Biochemist: The target is a zinc-binding domain-containing protein from Photobacterium, with this sequence: MSAVVNPYALTDKRLAQGMATGIFAITELGLEKKCTMCGDWYPFDDEFYQSYFIKAKNRHQVKAECKACCIERYRNHLRKKPQ

The starting minibinder is: GSSSLPTEISFEAREDEAVDPIVDAVRELVGRDADPFRRALRALLRSGRTSLSSAVREAIRRAGLDVAARAQLLRYGDGEPSDAPIRIRIRRLQ

Predicted complex (target, then binder):
């Protein structure tokens, strides 16, 4: 676990908890997170997830959904849909 | 010694020609013909029942290639197509 690339600097405790709850996994592509919306797994970095740094907390906040799902949710929010 | 072949490729591409760039990346990583992968990927995408990520992974499995991949379709609203509508990462397995 400590040898895994960890772009968002999560603590070992947070990584272990996420693995125990099925949110994180170590795969052939390294540290991956499961997207809460589509259920697909993606590398846990800025290519696949949106993040921002919270200076007051000295940590990254990463969105639970992958970029594709975040975009899809925003698009659905803006467009008319059957209700 | 160091290999001149990459072990991982990550890129963005236009959705309307997404298959060719994905196949090119796979071919670069495996260093041989990727036509079985192309055929499988086109068939899976034509069916319309799988996400891009799932289709790429299944096409890799069907072609028996030693790579792992993830891909996303990044499409903004109906009137605002993305300049880079897919994002993909592929790694050669050792």
């Amino acid at each position: 676990m400590s040898a895994v690339v960890n772009p968002y600097a999560l603590t070992d405790k947070r990584l272990a908890q996420g693995m125990a709850t099925g949110i994180f996994a170590i795969t052939e592509l390294g540290l991956e997170k499961k997207c809460t919306m589509c259920g697909d797994w993606y590398p846990f970095d800025d290519e696949f997830y949106q993040s921002y740094f919270i200076k007051a907390k000295n940590r990254h906040q990463v969105k639970a959904e992958c970029k594709a799902c975040c975009i899809e949710r925003y698009r659905n929010h803006l467009r008319k849909k059957p209700q | 010694g160091s290999s001149s072949l990459p072990t991982e490729i990550s890129f963005e591409a236009r959705e309307d020609e997404a298959v060719d760039p994905i196949v090119d990346a796979v071919r670069e990583l495996v260093g041989r013909d990727a036509d079985p992968f192309r055929r499988a990927l086109r068939a899976l995408l034509r069916s319309g029942r799988t996400s891009l990520s799932s289709a790429v992974r299944e096409a890799i499995r069907r072609a028996g290639l030693d790579v792992a991949a993830r891909a996303q379709l990044l499409r903004y609203g109906d009137g605002e197509p993305s300049d880079a509508p897919i994002r993909i990462r592929i790694r050669r397995l050792q």

Structural biologist: Every structure and every effect on binding here is a computed prediction rather than a laboratory measurement.

Biochemist: Is the mutant with Gly77 to Trp and Asp78 to Trp a stronger or weaker binder than the starting design?

Structural biologist: Far weaker, by prediction. Both positions lie in a binder loop, where Gly77 grazes target Arg75 and Asp78 grazes target Arg75 and Arg79. With the tryptophans, no reliable binding arrangement emerges. Two bulky rings may crowd the loop, and a negative charge near those arginines is gone. The starting design remains the parent sequence.

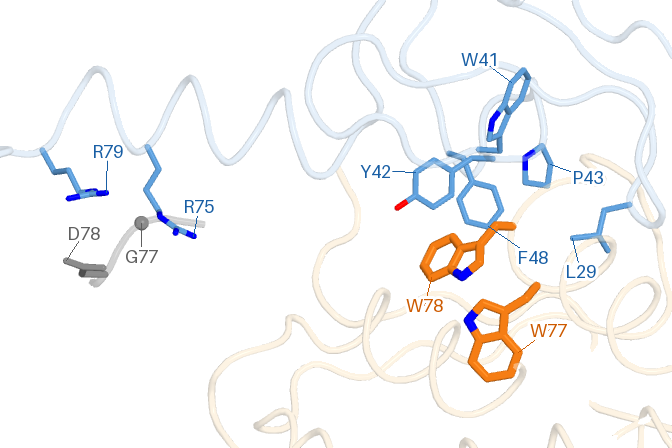
Gly77 to Trp and Asp78 to Trp are overlaid on the parent pose, with old side chains gray, new ones orange and target residues, including Arg75 and Arg79, blue. Each close-up shows one of several predicted models, with close polar atoms joined by dashes; only those that persist from model to model count as bonds in the text.

Biochemist: Would Pro6 to Val with Pro85 to Arg bind more weakly than the parent sequence, or more strongly?

Structural biologist: More strongly, the prediction says. Binder position 6 is in a loop and 85 in the third strand, and neither has a steady target contact before or after. Binder Ser53 even stops resting against target Tyr42, so the contacts don't explain the gain. Removing a proline might regularize the strand, but neither swap is tested alone. Both enter the parent sequence.

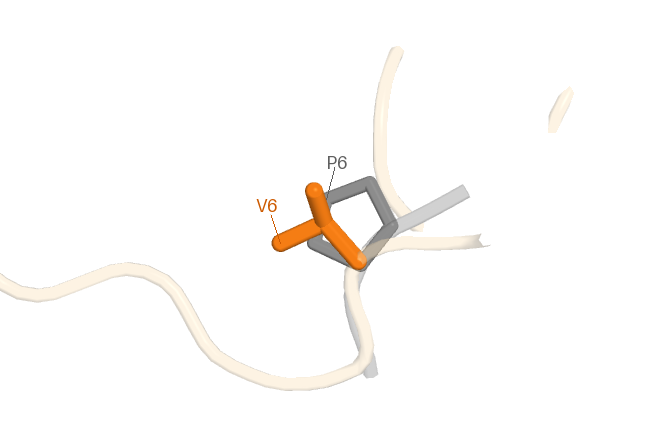
Pro6 to Val is shown, with no target residue close enough to draw.

Biochemist: Weaker or stronger: the binder with Arg75 to Trp and Asp78 to Asn?

Structural biologist: Neither; predicted binding is about the same. Binder Arg75, in the second strand, lies against the target's own Arg75. Tryptophan removes that pairing of like charges and makes a backbone hydrogen bond to the same residue, which binder Asn78 brushes. Meanwhile binder Arg91 loses its hydrogen bond to the backbone of target Glu28. These changes may cancel, and neither swap is kept.

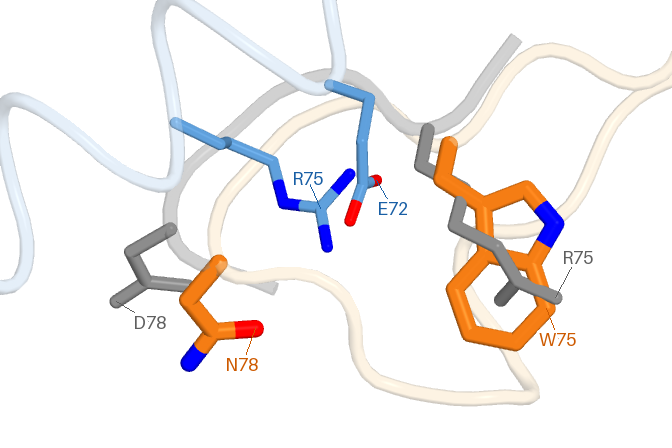
Arg75 to Trp and Asp78 to Asn appear with target Glu72 and Arg75.

Biochemist: Is Gly77 to Tyr with Arg89 to Val likely to gain or lose affinity?

Structural biologist: It is predicted to lose a great deal. Binder Arg89, in the third strand, rests on target Pro43 and Phe48 and forms salt bridges with target Asp45 and Glu47. Valine has neither that reach nor that charge, and tyrosine adds bulk to the loop near target Arg75. The mutant cannot be placed with confidence, and either swap could be responsible.

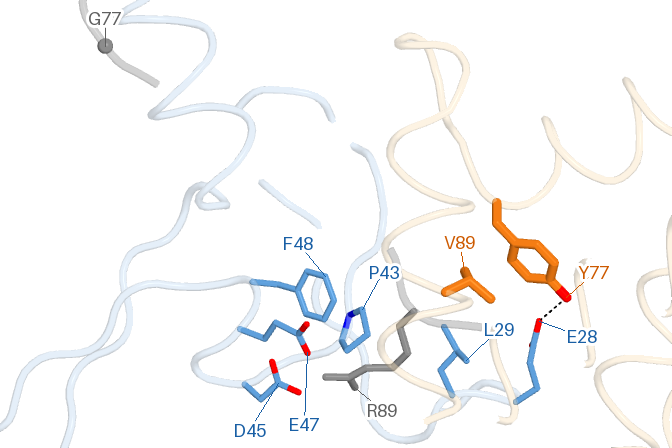
Arg89 to Val and Gly77 to Tyr appear with target Pro43, Asp45, Glu47 and Phe48.

Biochemist: Would Arg49 to Ser with Ile88 to Leu be a step backward?

Structural biologist: Yes, predicted binding worsens sharply, leaving no dependable complex. Binder Arg49 is a loop residue with no steady target contact, and Ile88, in the third strand, only skims target Phe48. The contacts don't account for so large a loss. Possibly the beta-branched isoleucine helps hold the strand in shape.

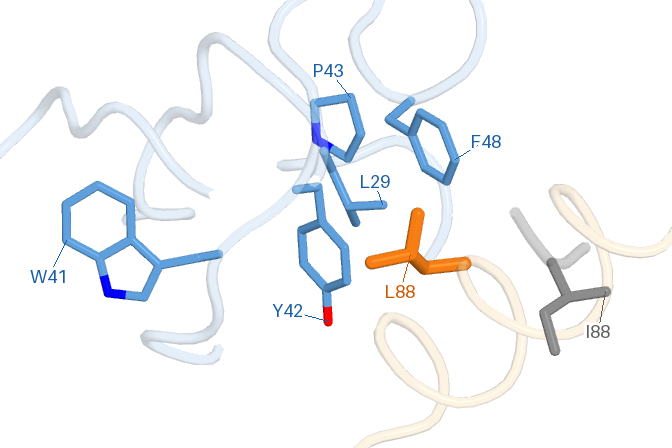
Ile88 to Leu is shown with target Tyr42, Pro43 and Phe48.

Biochemist: Could Arg89 to His with Leu93 to Phe give the binder a tighter hold?

Structural biologist: No, the modelled hold is far looser. Binder His89 still meets target Phe48 and hydrogen-bonds to target Glu47, but both salt bridges and the contact with target Pro43 are gone. At binder loop position 93, phenylalanine leans on target Glu28 as leucine does. That points toward the shorter, mostly neutral histidine as the cause, without proving it.

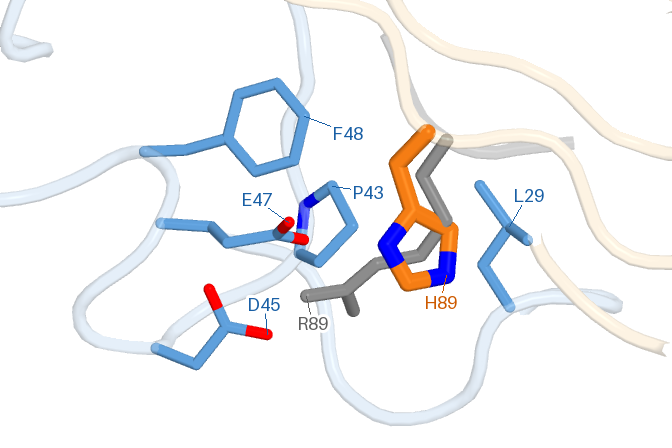
Arg89 to His is shown with target Pro43, Asp45, Glu47 and Phe48.

Biochemist: Is the mutant with Arg89 to Phe and Arg91 to Glu stronger or weaker than the parent sequence?

Structural biologist: Far weaker in the prediction, with no settled position on the target. Phenylalanine cannot replace the salt bridges to target Asp45 and Glu47. Binder Arg91, further along the third strand, normally touches target Leu29 and hydrogen-bonds to the backbone of target Glu28. Glutamate cannot donate that bond and may be repelled by this acidic surface.

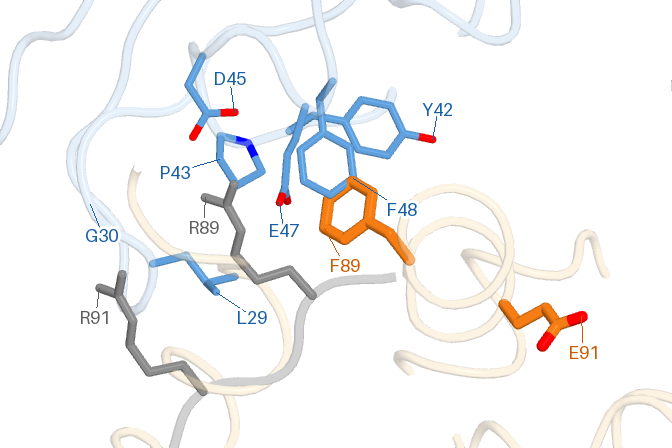
Arg89 to Phe and Arg91 to Glu are overlaid on the parent pose with target Leu29, Asp45 and Glu47.

Biochemist: Would Ser10 to Glu with Arg70 to Ala bind more weakly or more strongly?

Structural biologist: Much more weakly, most likely, as no convincing complex is predicted. In the parent sequence, first-strand Ser10 hydrogen-bonds to target Glu47, while second-strand Arg70 forms a salt bridge with target Glu32 and lies against target Leu29 and Pro43. One swap would put an acid beside an acid, and the other removes both charge and packing, so either could hurt.

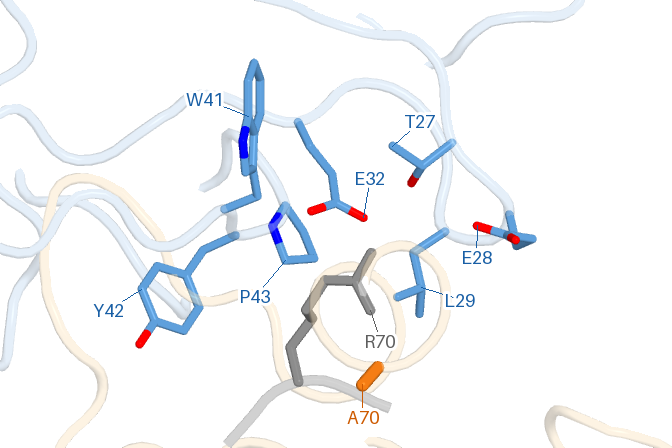
Arg70 to Ala is overlaid on the parent pose with target Leu29, Glu32 and Pro43.

Biochemist: Weaker or stronger: Ala68 to Met with Ala71 to Asn?

Structural biologist: Far weaker, as computed. Both alanines are in the binder's second strand, Ala68 against target Leu29 and Ala71 just reaching target Tyr42. The mutant's placement is too uncertain to read new contacts. Methionine may be too large for its spot, or asparagine, a poor strand former, may unsettle the backbone.

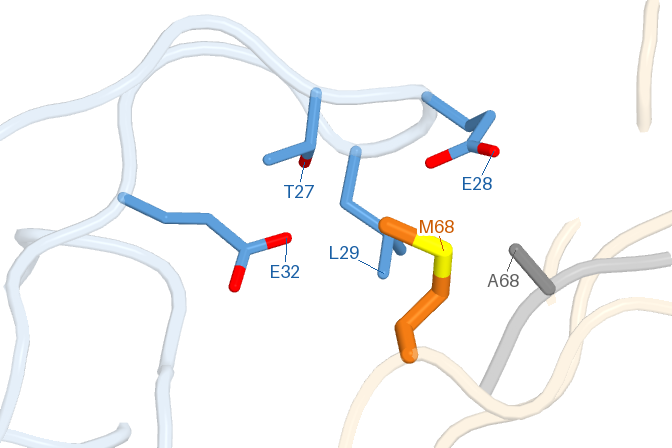
Ala68 to Met is overlaid on the parent pose with target Glu28 and Leu29.

Biochemist: Should Arg42 to Glu with Leu73 to Pro gain or lose affinity?

Structural biologist: Likely neither; predicted affinity holds. Binder position 42, in the second helix, has no steady target contact either way. In the second strand, Leu73 grazes target Ala68, and proline grazes both that and target Tyr42. Hydrogen bonds appear from binder Gln72 to the backbone of target Phe48, and from the binder's Gly77 backbone to target Arg75. However, binder Ala68 leaves target Leu29, and binder Arg87 loses its bond to target Glu47 while escaping the like charge of target Lys67. It looks like an even trade, and the parent sequence stays.

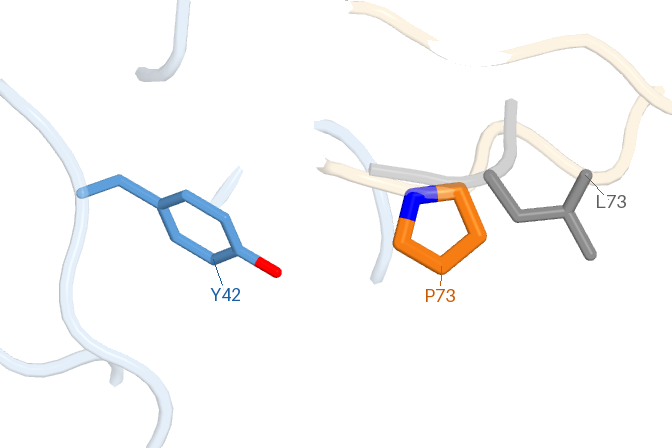
Leu73 to Pro is shown with target Tyr42.

Biochemist: Would Ala71 to Val with Gln72 to Met be a step backward?

Structural biologist: No, a predicted step forward. Binder Gln72, in the second strand, sits among target Tyr42, Phe48, Cys66 and Ala68. Methionine keeps those contacts and adds target Lys67, and its flexible, nonpolar chain plausibly suits this largely hydrophobic patch. Val71 only brushes target Tyr42, as alanine does, but may steady the strand, so the credit can't be divided. The binder's Gly77 backbone also gains a hydrogen bond to target Arg75, while binder Arg75 stops packing against that residue. Both swaps join the parent sequence.

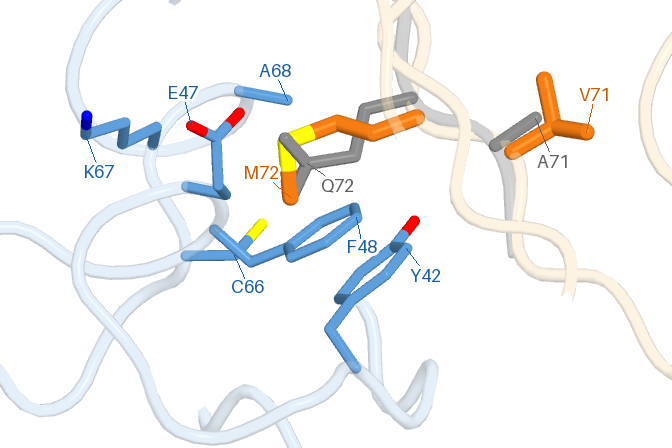
Gln72 to Met and Ala71 to Val appear with target Tyr42, Phe48, Cys66, Lys67 and Ala68.

Biochemist: Could Tyr76 to Leu with Gly77 to Ala tighten the hold?

Structural biologist: No, the expected hold is far looser, with no well-defined complex. In this binder loop, Tyr76 covers target Ile71 and Gly77 makes its backbone bond to target Arg75. Leucine may cover the isoleucine less well, or even alanine's methyl group may disfavor a backbone shape that glycine allows.

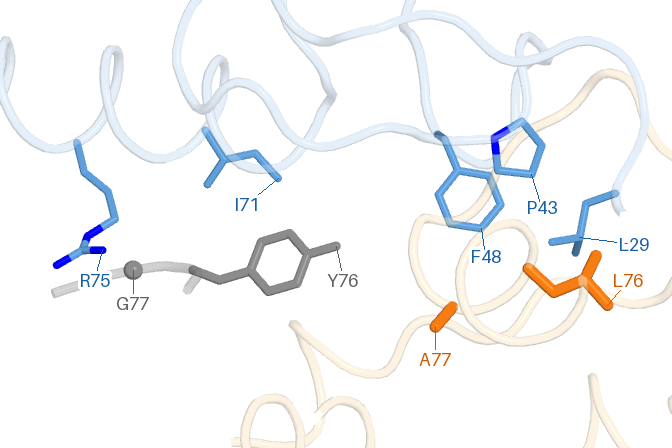
Tyr76 to Leu and Gly77 to Ala are overlaid on the parent pose with target Ile71 and Arg75.

Biochemist: Is Tyr76 to Phe with Gly77 to Leu stronger or weaker than the parent sequence?

Structural biologist: Far weaker by prediction, and it finds no reliable fit. Phenylalanine retains the ring that could meet target Ile71, so suspicion falls more on replacing the glycine beside target Arg75. A role for the tyrosine's hydroxyl can't be excluded, though.

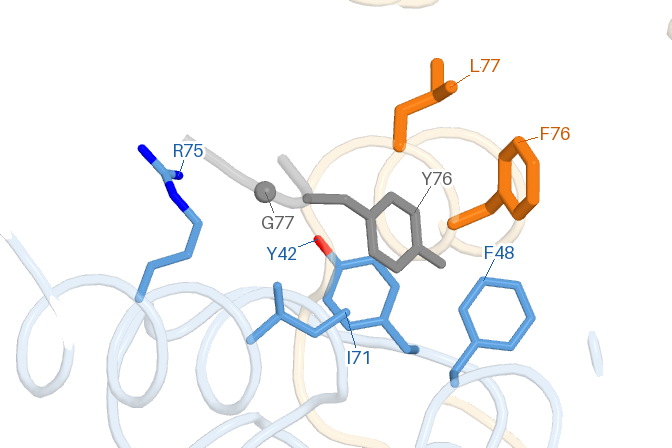
Tyr76 to Phe and Gly77 to Leu are overlaid on the parent pose with target Ile71 and Arg75.

Biochemist: Would Arg75 to Leu with Arg89 to Leu bind more weakly or more strongly?

Structural biologist: Much more weakly, as modelled, with no trustworthy placement. Binder Arg75 bonds to target Arg75 through the backbone, which leucine could do in principle, and tryptophan is tolerated there in an earlier mutant. Binder Arg89 now spans target Leu29, Pro43 and Phe48 and pairs with target Asp45, so losing it seems the likelier cause.

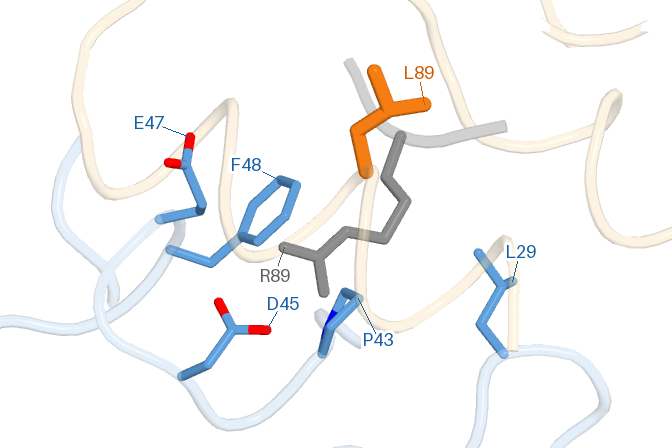
Arg89 to Leu is overlaid on the parent pose with target Pro43, Asp45 and Phe48.

Biochemist: Weaker or stronger: Gly77 to Leu with Arg89 to Val?

Structural biologist: Far weaker, the prediction says, and no clear binding mode remains. Leucine may distort the binder loop that bonds to target Arg75, while valine gives up the salt bridge to target Asp45. Separate parts of the interface change together, so their shares of the loss are unknown.

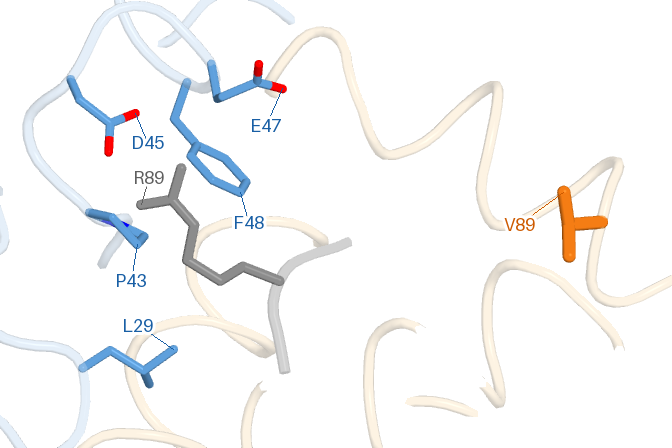
Arg89 to Val is overlaid on the parent pose with target Leu29, Asp45 and Phe48.

Biochemist: Is Tyr76 to Pro with Asp78 to Asn likely to gain or lose affinity?

Structural biologist: It is expected to lose affinity. The binder loop gives up Tyr76's packing against target Ile71, the salt bridge Asp78 now makes with target Arg79, and Gly77's backbone bond to target Arg75. Both new residues merely skim target Arg75. Asn78 is tolerated earlier, but in a parent sequence lacking that salt bridge, so both swaps may matter here.

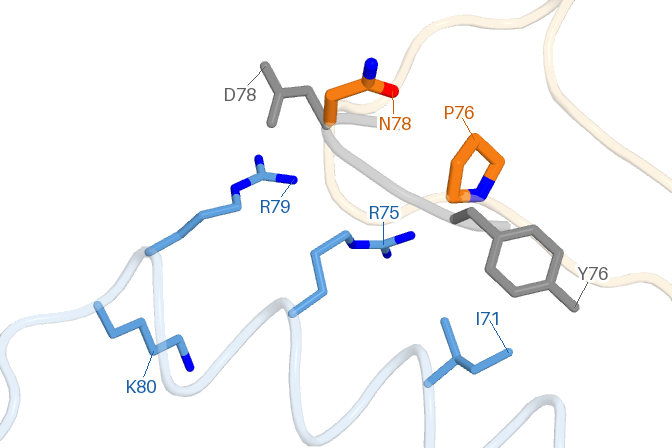
Tyr76 to Pro and Asp78 to Asn appear with target Ile71, Arg75 and Arg79.

Biochemist: Would Arg89 to Lys with Arg91 to His be a step backward?

Structural biologist: Yes, computed binding worsens. Binder Lys89 stays against target Pro43 and Phe48, but loses target Leu29 and the salt bridge to target Asp45. Binder His91 keeps target Leu29 and adds target Glu28, while the backbone bond from binder Arg75 to target Arg75 disappears. The loss is milder than in the other Arg89 mutants, suggesting that positive charge helps but arginine's reach and shape matter too.

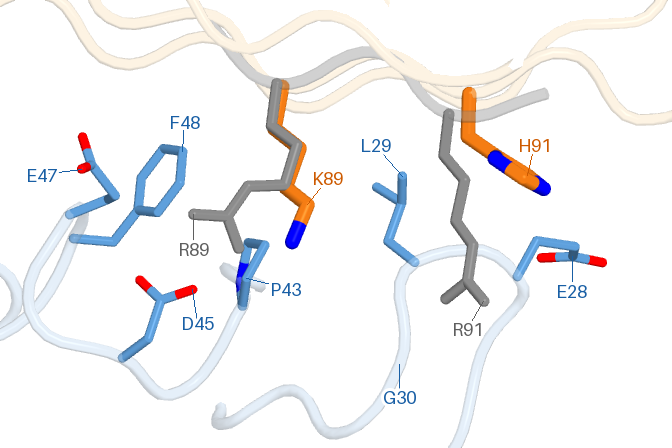
Arg89 to Lys and Arg91 to His appear with target Glu28, Leu29, Pro43, Asp45 and Phe48.

Biochemist: Could Met72 to Leu with Arg89 to Ile give a tighter hold?

Structural biologist: No, a far looser one is predicted, without a credible complex. Branched leucine may fit the patch around target Tyr42 and Phe48 less well than methionine. But isoleucine cannot pair with target Asp45, and losing binder Arg89 could explain the result alone, so this says little about position 72.

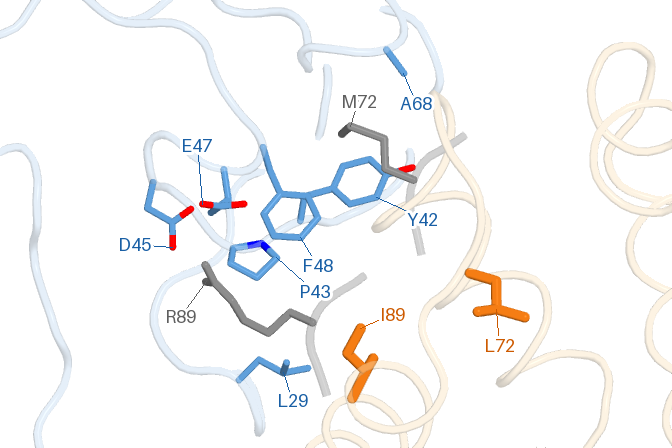
Arg89 to Ile and Met72 to Leu are overlaid on the parent pose with target Tyr42, Asp45 and Phe48.

Biochemist: Is Tyr76 to Arg with Arg87 to Tyr stronger or weaker than the parent sequence?

Structural biologist: Far weaker, as predicted. Binder Arg76 loses target Ile71 and only grazes target Arg75, a like charge. In the third strand, Tyr87 keeps the contact with target Phe48 but loses arginine's packing against target Glu47 and its hydrogen bond to that residue's backbone. Removing a positive charge near target Lys67 apparently doesn't compensate.

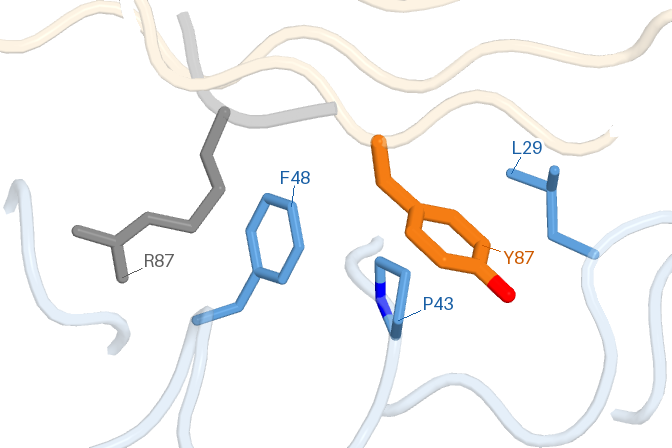
Arg87 to Tyr is shown with target Leu29, Pro43 and Phe48, the parent binder overlaid on the mutant's pose.

Biochemist: Which design comes out best overall?

Structural biologist: The one carrying Pro6 to Val, Ala71 to Val, Gln72 to Met and Pro85 to Arg. It is predicted to bind far better than the start, with a confidently modelled interface. Its sequence is: GSSSLVTEISFEAREDEAVDPIVDAVRELVGRDADPFRRALRALLRSGRTSLSSAVREAIRRAGLDVAARVMLLRYGDGEPSDARIRIRIRRLQ

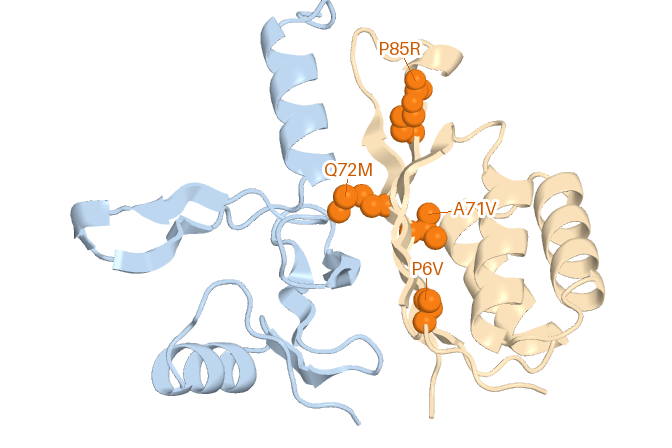
The final complex shows the target in pale blue and the binder in pale orange, with side chains that differ from the start as orange spheres.

Biochemist: What does this target want from a binder?

Structural biologist: The predictions favor two strands presenting nonpolar side chains flanked by arginines. Binder Met72 sits among target Tyr42, Phe48, Cys66, Lys67 and Ala68, with binder Leu74 alongside. Binder Arg70 pairs with target Glu32, binder Arg89 with target Asp45, and binder Arg87 bonds to the backbone of target Glu47, each also lying against nonpolar residues. Binder Ala68, Arg91 and Leu93 cover target Glu28 and Leu29. In the binder loop, the favored set is Tyr76 against target Ile71, Gly77 bonding to target Arg75, and an acidic Asp78 facing target Arg79.

They disfavor replacing binder Arg89, even with lysine, giving position 77 a side chain, losing Tyr76, or putting acids opposite the target's acidic patch. Since the swaps all come in pairs, these preferences are inferences, best supported where losses recur, at binder positions 77 and 89.